Scientist: The target is small ribosomal subunit protein uS8, and the site is a patch of strands with neighbouring helices and loops.

Target sequence: MIKLFCRYGIMVRMNVLADALKSINNAEKRGKRQVLIRPCSKVIVRFLTVMMKHGYIGEFEIIDDHRAGKIVVNLTGRLNKCGVISPRFDLQLKDLEKWQNNLLPSRQFGYIVLTTSAGIMDHEEARRKHTGGKILGFFF

Starting three-helix minibinder: GHEAEQRAFLRTFFGHIREFQQIMQEAADAVGAEELPELYDSQTEEQKRELKRRFDEAFARFEAFEAEYRAWRARVEAEEAQ

In silico complex, binder last:
């Protein structure tokens, strides 16, 4: 029973990211300019940072409410879908390199987000840093 | 074994990712765009609606794949917990 509770706690954290990205998808579909994400977590913030870096969302603001926190995300209308893969795929560096060689890298739109030993990053950064990891999600 | 099944799921996942990229690339080629802002600034409303429609159809197939993957992982994890 105690071991199952610990595993349940881990799955609840992944559901938080999935729920956040689902909220963003729904807000974009409805043409909204902003969406509120609750709660704030480090994984959500890092995922949103990658999306913002590539222009798929606008800037976001983290609001400290002395609880689990909130994030206000500005939307640009340039996001078709974002999502997570749960459970995460293990992805070795050689498989990442093989897959990326079969892409159209010069005109690539859309990104896979990885969790690596060096942090959360898109697949292009992971290739440049020569690191594998686990597939966390994607945005297009 | 489980390793072969996992590799097959990974190949299918990347097949879906390639399809998403191809949809985006075809939309960009149609308007001569090379970057994301240029793509969206150059499209008509009808072209934006068509891009979203194509992507939603491809994403529905991906959702079916994700459901199969999740069910497979649950079975494997239950088996390994014994």
């Amino acid at each position: 029973m105690i071991k199952l509770f610990c595993r349940y706690g881990i799955m609840v954290r992944m559901n938080v990211l999935a729920d956040a990205l689902k909220s963003i998808n729904n807000a974009e579909k409805r043409g909204k300019r902003q969406v509120l994400i609750r709660p704030c977590s480090k994984v959500i913030v890092r995922f949103l940072t990658v999306m913002m870096k590539h222009g798929y969302i606008g800037e976001f603001e983290i609001i400290d409410d002395h609880r689990a926190g909130k994030i206000v995300v500005n939307l640009t209308g340039r996001l078709n879908k974002c999502g997570v893969i749960s459970p995460r795929f293990d992805l070795q560096l050689k498989d990442l390199e093989k897959w990326q060689n079969n892409l159209l890298p010069s005109r690539q739109f859309g990104y896979i987000v990885l969790t690596t030993s060096a942090g959360i990053m898109d697949h292009e950064e992971a290739r440049r840093k020569h690191t594998g990891g686990k597939i966390l999600g994607f945005f297009f | 074994g489980h390793e072969a099944e996992q590799r097959a799921f990974l190949r299918t996942f990347f097949g879906h990712i390639r399809e998403f990229q191809q949809i985006m690339q075809e939309a960009a080629d149609a308007v001569g765009a090379e970057e994301l802002p240029e793509l969206y600034d150059s499209q008509t409303e009808e072209q934006k609606r068509e891009l979203k429609r194509r992507f939603d159809e491809a994403f529905a197939r991906f959702e079916a794949f994700e459901a199969e993957y999740r069910a497979w992982r649950a079975r494997v994890e239950a088996e390994e917990a014994q």

Colleague: All structures and binding outcomes here are computed predictions, not observations. Each set of changes is made to the working design, the best binder so far.

Scientist: Binder Gln21 contacts target Leu103 and Phe140, while Glu35 grazes target Phe109. Should I worry that p.Gln21Leu with p.Glu35Asn wrecks binding?

Colleague: No, predicted binding is about the same. Leu21 keeps only target Phe140, and Asn35 stays peripheral. The starting design remains the working design.

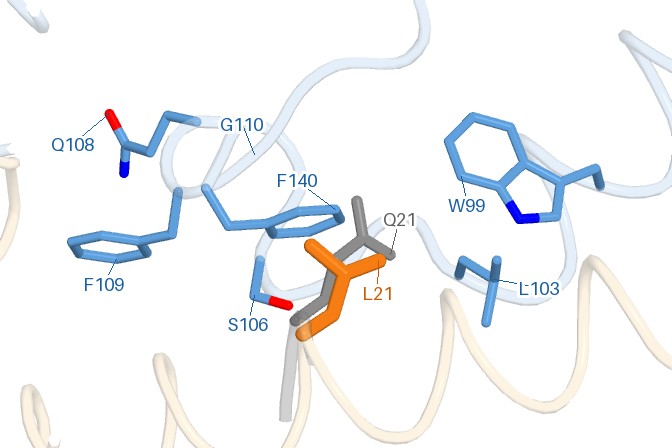
Change p.Gln21Leu near target Leu103 and Phe140, with the old side chain gray, the new orange and target residues blue. Dashes in these pictures mark polar contacts in a single prediction; some don't hold up in repeat predictions, and the text doesn't count them.

Scientist: Binder Phe14 rests on target Leu91, Trp99 and Ile112; Leu39 and Arg70 skim the target. Can I safely order p.Phe14Asp, p.Leu39Gly and p.Arg70Asp?

Colleague: No, predicted binding collapses, leaving no reliable pose. Burying a charge in that hydrophobic patch is a likely contributor.

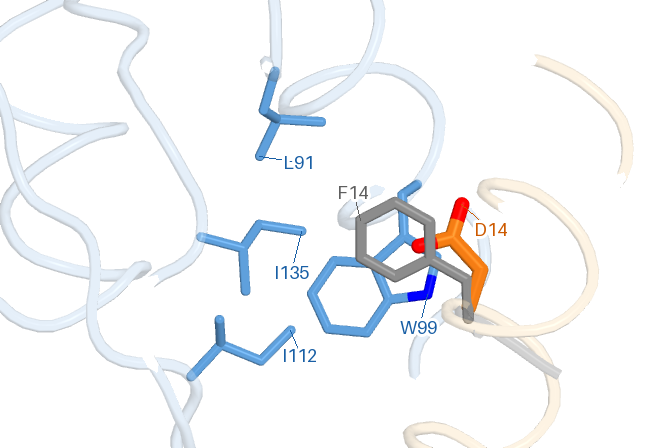
Change p.Phe14Asp overlaid on the earlier pose, near target Leu91, Trp99 and Ile112.

Scientist: Binder Ala28 meets target Phe109, Lys52 brushes target Asn80, and Phe59 contacts target Lys81 and Phe138. Judge p.Ala28Tyr, p.Lys52Gln and p.Phe59Gln: does binding drop?

Colleague: Yes, steeply in the model, with no dependable placement. Crowding at 28 or lost aromatic packing at 59 could be responsible.

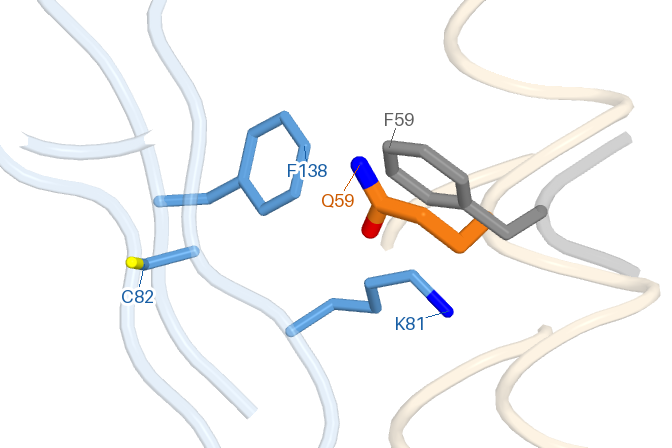
Change p.Phe59Gln overlaid on the earlier pose, near target Lys81 and Phe138.

Scientist: Binder Phe14 sits in that hydrophobic patch, and Leu36 contacts target Tyr56, Arg78 and Phe109. Should p.Phe14Tyr with p.Leu36Lys worry me?

Colleague: Yes, binding is predicted to worsen greatly. The pose shifts, Tyr14 keeps only target Trp99, and Lys36 loses target Arg78. Both sites may resist added polarity.

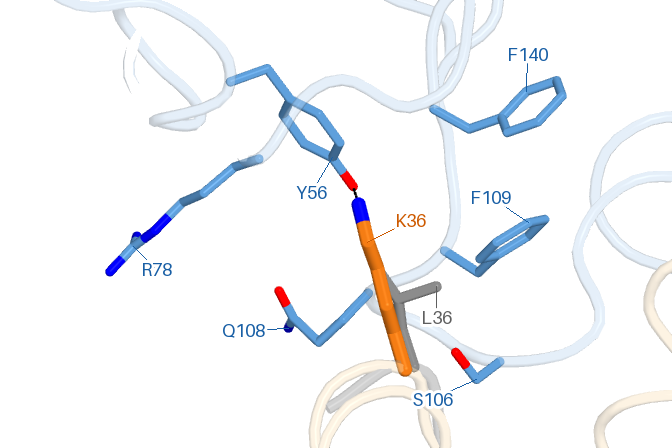
Change p.Leu36Lys near target Tyr56, Arg78 and Phe109, with the old binder overlaid on the new pose.

Scientist: Binder Met24 contacts target Phe109. Tyr40 leans on target Arg78 and hydrogen-bonds to target Asn80, which binder Leu51 grazes. Can I safely order p.Met24Gly, p.Tyr40Gln and p.Leu51Met?

Colleague: No, binding is expected to drop. Gln40 hydrogen-bonds to target Arg78 instead, Gly24 hardly reaches the target, and Met51 has no stable partner. Glycine may also destabilize the helix.

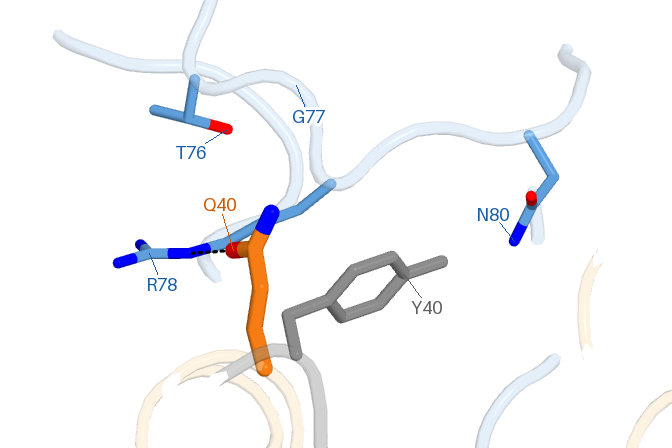
Change p.Tyr40Gln near target Arg78 and Asn80.

Scientist: Binder Gln21 still contacts target Leu103 and Phe140, and Glu35 skims target Phe109. Judge p.Gln21Ala with p.Glu35Asp: does binding drop?

Colleague: No, predicted binding climbs, and this becomes the working design. Neither new residue makes much contact, but binder Ile17 and Phe20 gain target Phe138. Small, helix-friendly alanine may let its neighbours settle better.

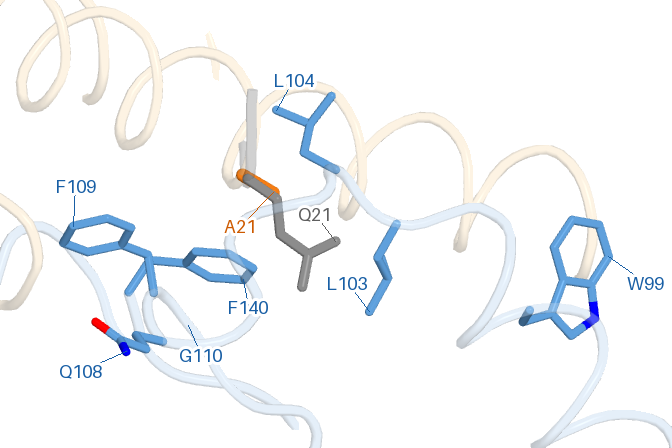
Change p.Gln21Ala near target Leu103, Leu104 and Phe140.

Scientist: Binder Phe62 contacts target Ile85 and Phe138. Tyr69 lies along target Ile85, Ser86, Pro87 and Phe89, hydrogen-bonding to the proline's backbone; binder Arg73 also touches that proline. Should p.Phe62Glu, p.Tyr69Phe and p.Arg73Phe worry me?

Colleague: Yes, modelled binding is far weaker and the pose uncertain. A charge against hydrophobic residues and the missing tyrosine hydroxyl are plausible causes.

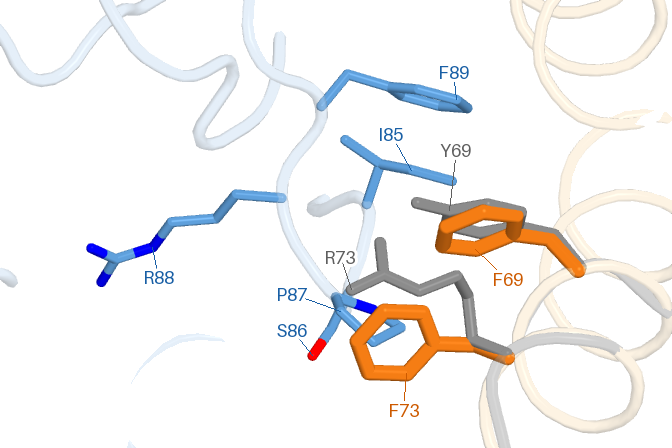
Changes p.Tyr69Phe and p.Arg73Phe overlaid on the earlier pose, near target Pro87 and Phe89.

Scientist: Binder Lys52 and Tyr69 hydrogen-bond to the target backbone at Leu79 and Pro87, respectively. Can I order p.Lys52Gln with p.Tyr69Leu without losing binding?

Colleague: No, predicted binding falls sharply. Leu69 retains much of the packing, but Gln52 only brushes target Asn80. Both hydrogen bonds vanish, suggesting that packing alone cannot replace them.

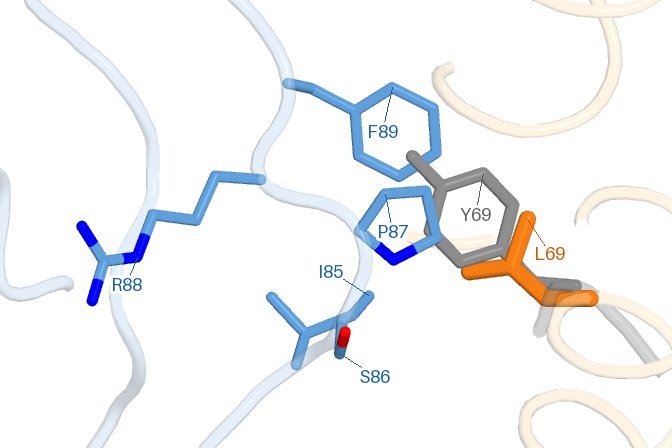
Change p.Tyr69Leu near target Ile85, Pro87 and Phe89.

Scientist: Binder Ile17 contacts target Ile112, Phe138 and Phe140; Phe55 contacts target Asn80, Lys81 and Phe140. Judge p.Ile17Tyr with p.Phe55Asp: does binding drop?

Colleague: Yes, a large loss is predicted, with no trustworthy pose. Tyrosine may overfill the central patch, while aspartate removes hydrophobic cover.

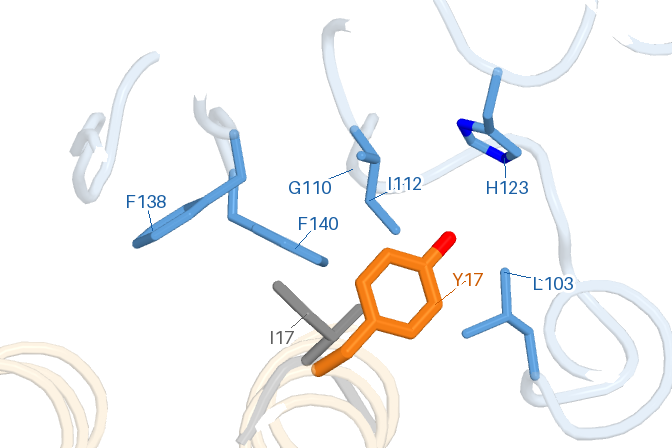
Change p.Ile17Tyr overlaid on the earlier pose, near target Ile112, Phe138 and Phe140.

Scientist: Binder Leu36 touches target Tyr56 and Arg78, and Tyr40 engages target Arg78 and Asn80. Might p.Leu36Tyr with p.Tyr40Thr wreck binding?

Colleague: Yes, computed binding is much worse, and placement is unresolved. Tyrosine may be too bulky at 36, and threonine too short at 40.

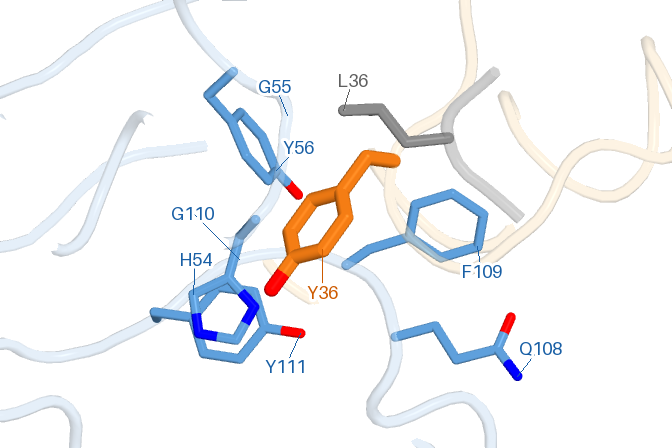
Change p.Leu36Tyr overlaid on the earlier pose, near target Tyr56 and Phe109.

Scientist: Binder Arg11 lies against target Trp99, and Gln25 grazes target Phe109. Can I safely order p.Arg11Glu with p.Gln25Asn?

Colleague: Yes, binding is expected to improve, and both join the working design. Glu11 forms a salt bridge with target Lys98, as does binder Arg7 with target Asp95. Asn25 hydrogen-bonds to target Arg107 and meets Phe109. Better polar pairing at either site could explain the gain.

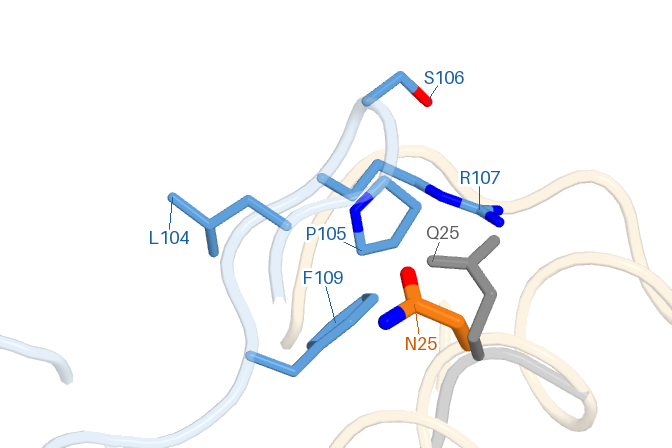
Change p.Gln25Asn near target Arg107 and Phe109.

Scientist: Binder Ala28 and Leu36 share target Phe109, with Leu36 also on target Tyr56 and Arg78. Judge p.Ala28Tyr with p.Leu36Met: does binding drop?

Colleague: Yes, predicted binding plunges, with no credible pose. Tyrosine at 28 again accompanies a large loss, suggesting limited room.

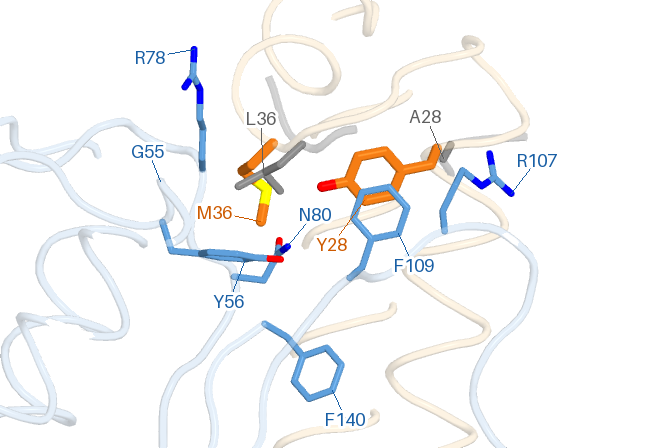
Changes p.Leu36Met and p.Ala28Tyr overlaid on the earlier pose, near target Tyr56 and Phe109.

Scientist: Binder Asp35 and Lys52 now only skim the target, while Phe55 covers target Asn80, Lys81 and Phe140. Should p.Asp35Glu, p.Lys52Arg and p.Phe55Leu worry me?

Colleague: Yes, binding is predicted to worsen. Arg52 reaches target Lys29 and hydrogen-bonds to the backbone of target Leu79 and Asn80, but Leu55 keeps only that asparagine. Lost packing may outweigh the new bonds.

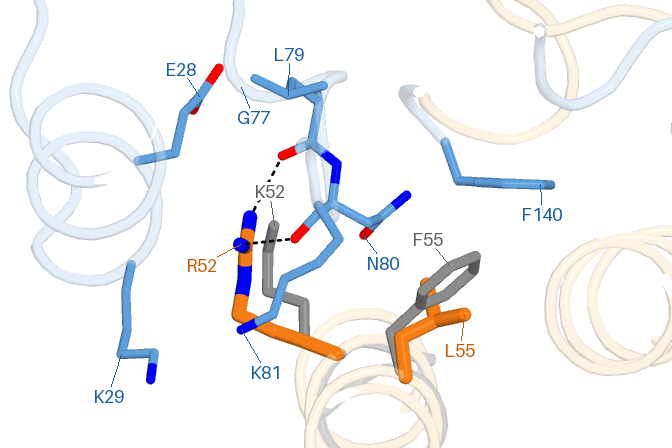
Changes p.Lys52Arg and p.Phe55Leu near target Leu79, Asn80 and Phe140.

Scientist: Binder Leu36 contacts target Tyr56, Arg78 and Phe109, Asp41 brushes that arginine, and Leu51 meets target Asn80. Can I safely order p.Leu36Lys, p.Asp41Glu and p.Leu51Tyr?

Colleague: No, modelled binding drops. Lys36 keeps those partners and hydrogen-bonds to target Arg78's backbone, Glu41 forms a salt bridge with that arginine, and Tyr51 loses steady contact. These contacts don't clearly explain the decline.

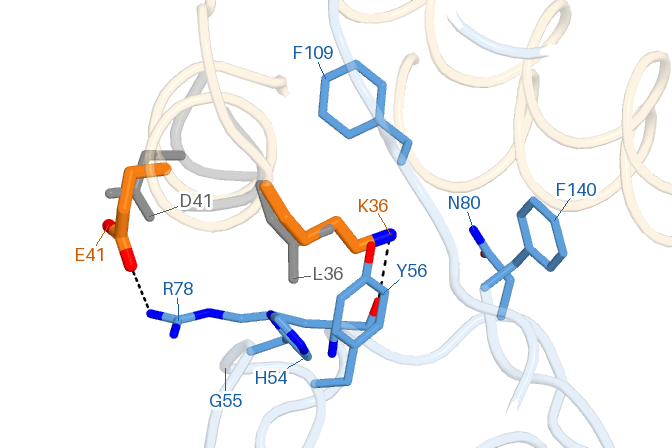
Changes p.Leu36Lys and p.Asp41Glu near target Tyr56 and Arg78.

Scientist: Binder Ala28 and Leu36 both still touch target Phe109. Judge p.Ala28Ile with p.Leu36Trp: does binding drop?

Colleague: Yes, heavily in the prediction. Ile28 meets target Arg107 and Trp36 keeps target Tyr56 and Arg78, but both lose Phe109, as does binder Asn25. Extra bulk probably spoils the fit around that ring.

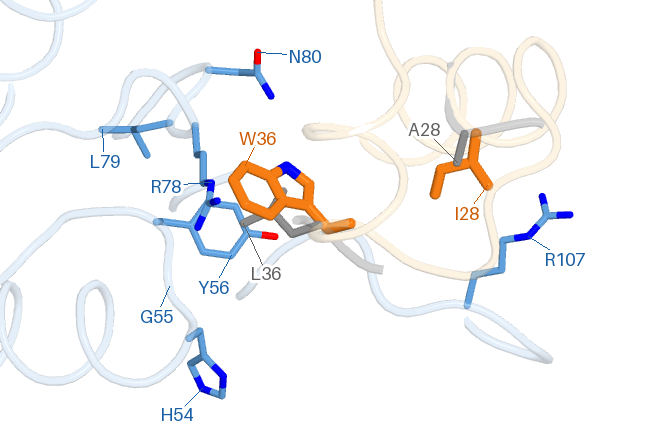
Changes p.Leu36Trp and p.Ala28Ile near target Tyr56, Arg78 and Arg107.

Scientist: Binder Arg18 grazes target Asn102 and Leu103; Phe55 covers target Asn80, Lys81 and Phe140; Glu66 engages target Ile85 and Ser86. Should p.Arg18Val, p.Phe55Met and p.Glu66His worry me?

Colleague: No, they enhance predicted binding and enter the working design. Val18 nestles against target Leu103, Met55 keeps target Asn80 and Phe140, and His66 preserves glutamate's contacts. Hydrophobic fit may improve enough to offset binder Glu11 losing its salt bridge.

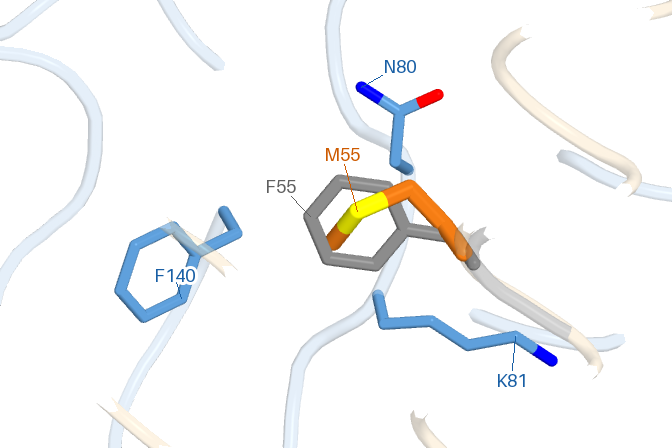
Change p.Phe55Met near target Asn80, Lys81 and Phe140.

Scientist: Binder Glu34 skims target Arg107, and Arg70 hydrogen-bonds to target Ser86's backbone. Can I safely order p.Glu34Tyr with p.Arg70Asn?

Colleague: No, expected binding falls greatly. Neither replacement holds a contact, the pose shifts, and binder Ile17 and Phe20 lose target Phe138. Asparagine may be too short to reach the target backbone.

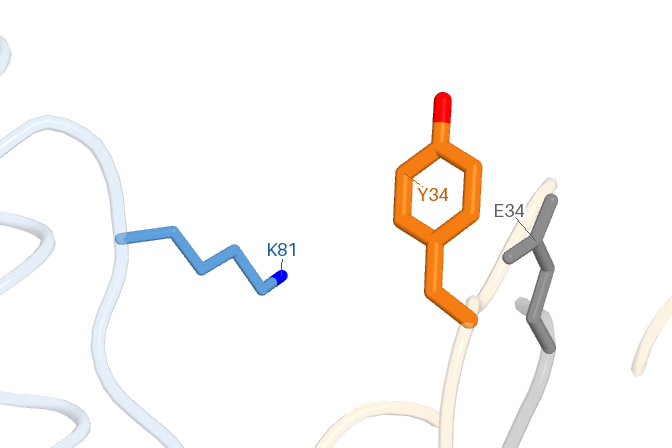
Change p.Glu34Tyr with target Lys81, the old binder overlaid on the new pose.

Scientist: Binder Gln6 and Asp35 only brush target Phe89 and Phe109, respectively. Judge p.Gln6Phe with p.Asp35Phe: does binding drop?

Colleague: Yes, predicted binding is far worse, with no convincing pose. Such faint original contacts don't explain why.

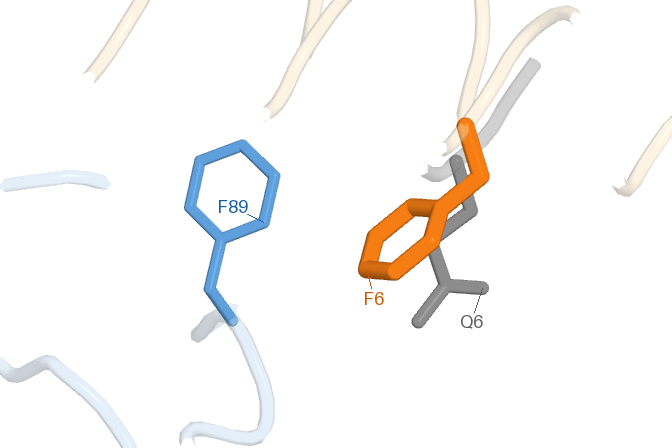
Change p.Gln6Phe overlaid on the earlier pose, near target Phe89.

Scientist: Which design is best overall?

Colleague: The one carrying p.Arg11Glu, p.Arg18Val, p.Gln21Ala, p.Gln25Asn, p.Glu35Asp, p.Phe55Met and p.Glu66His. Its predicted binding is far better than the starting design's, with a confidently modelled interface.

Final sequence: GHEAEQRAFLETFFGHIVEFAQIMNEAADAVGAEDLPELYDSQTEEQKRELKRRMDEAFARFEAFHAEYRAWRARVEAEEAQ

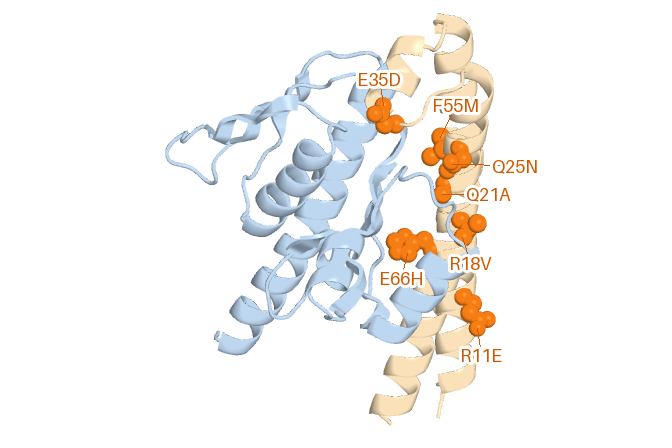
The final complex, with the target pale blue, the binder pale orange and changed side chains as orange spheres.

Scientist: What does this target want from a binder?

Colleague: The changes come in groups, so single-position preferences are inferences. The predictions favor a hydrophobic centre: binder Phe14 against target Leu91, Trp99 and Ile112, and binder Ile17, Phe20, Met55, Phe59 and Phe62 around target Phe138 and Phe140. They also favor compact binder residues at 18, 21 and 28, and leucine at 36.

Around the rim, they favor polar groups that reach a partner: binder Asn25 to target Arg107, Tyr40 to target Asn80, and Lys52, Tyr69 and Arg70 to the target backbone. They disfavor charges in the hydrophobic centre, extra bulk at binder positions 17, 28 and 36, and shorter side chains at 40, 69 and 70.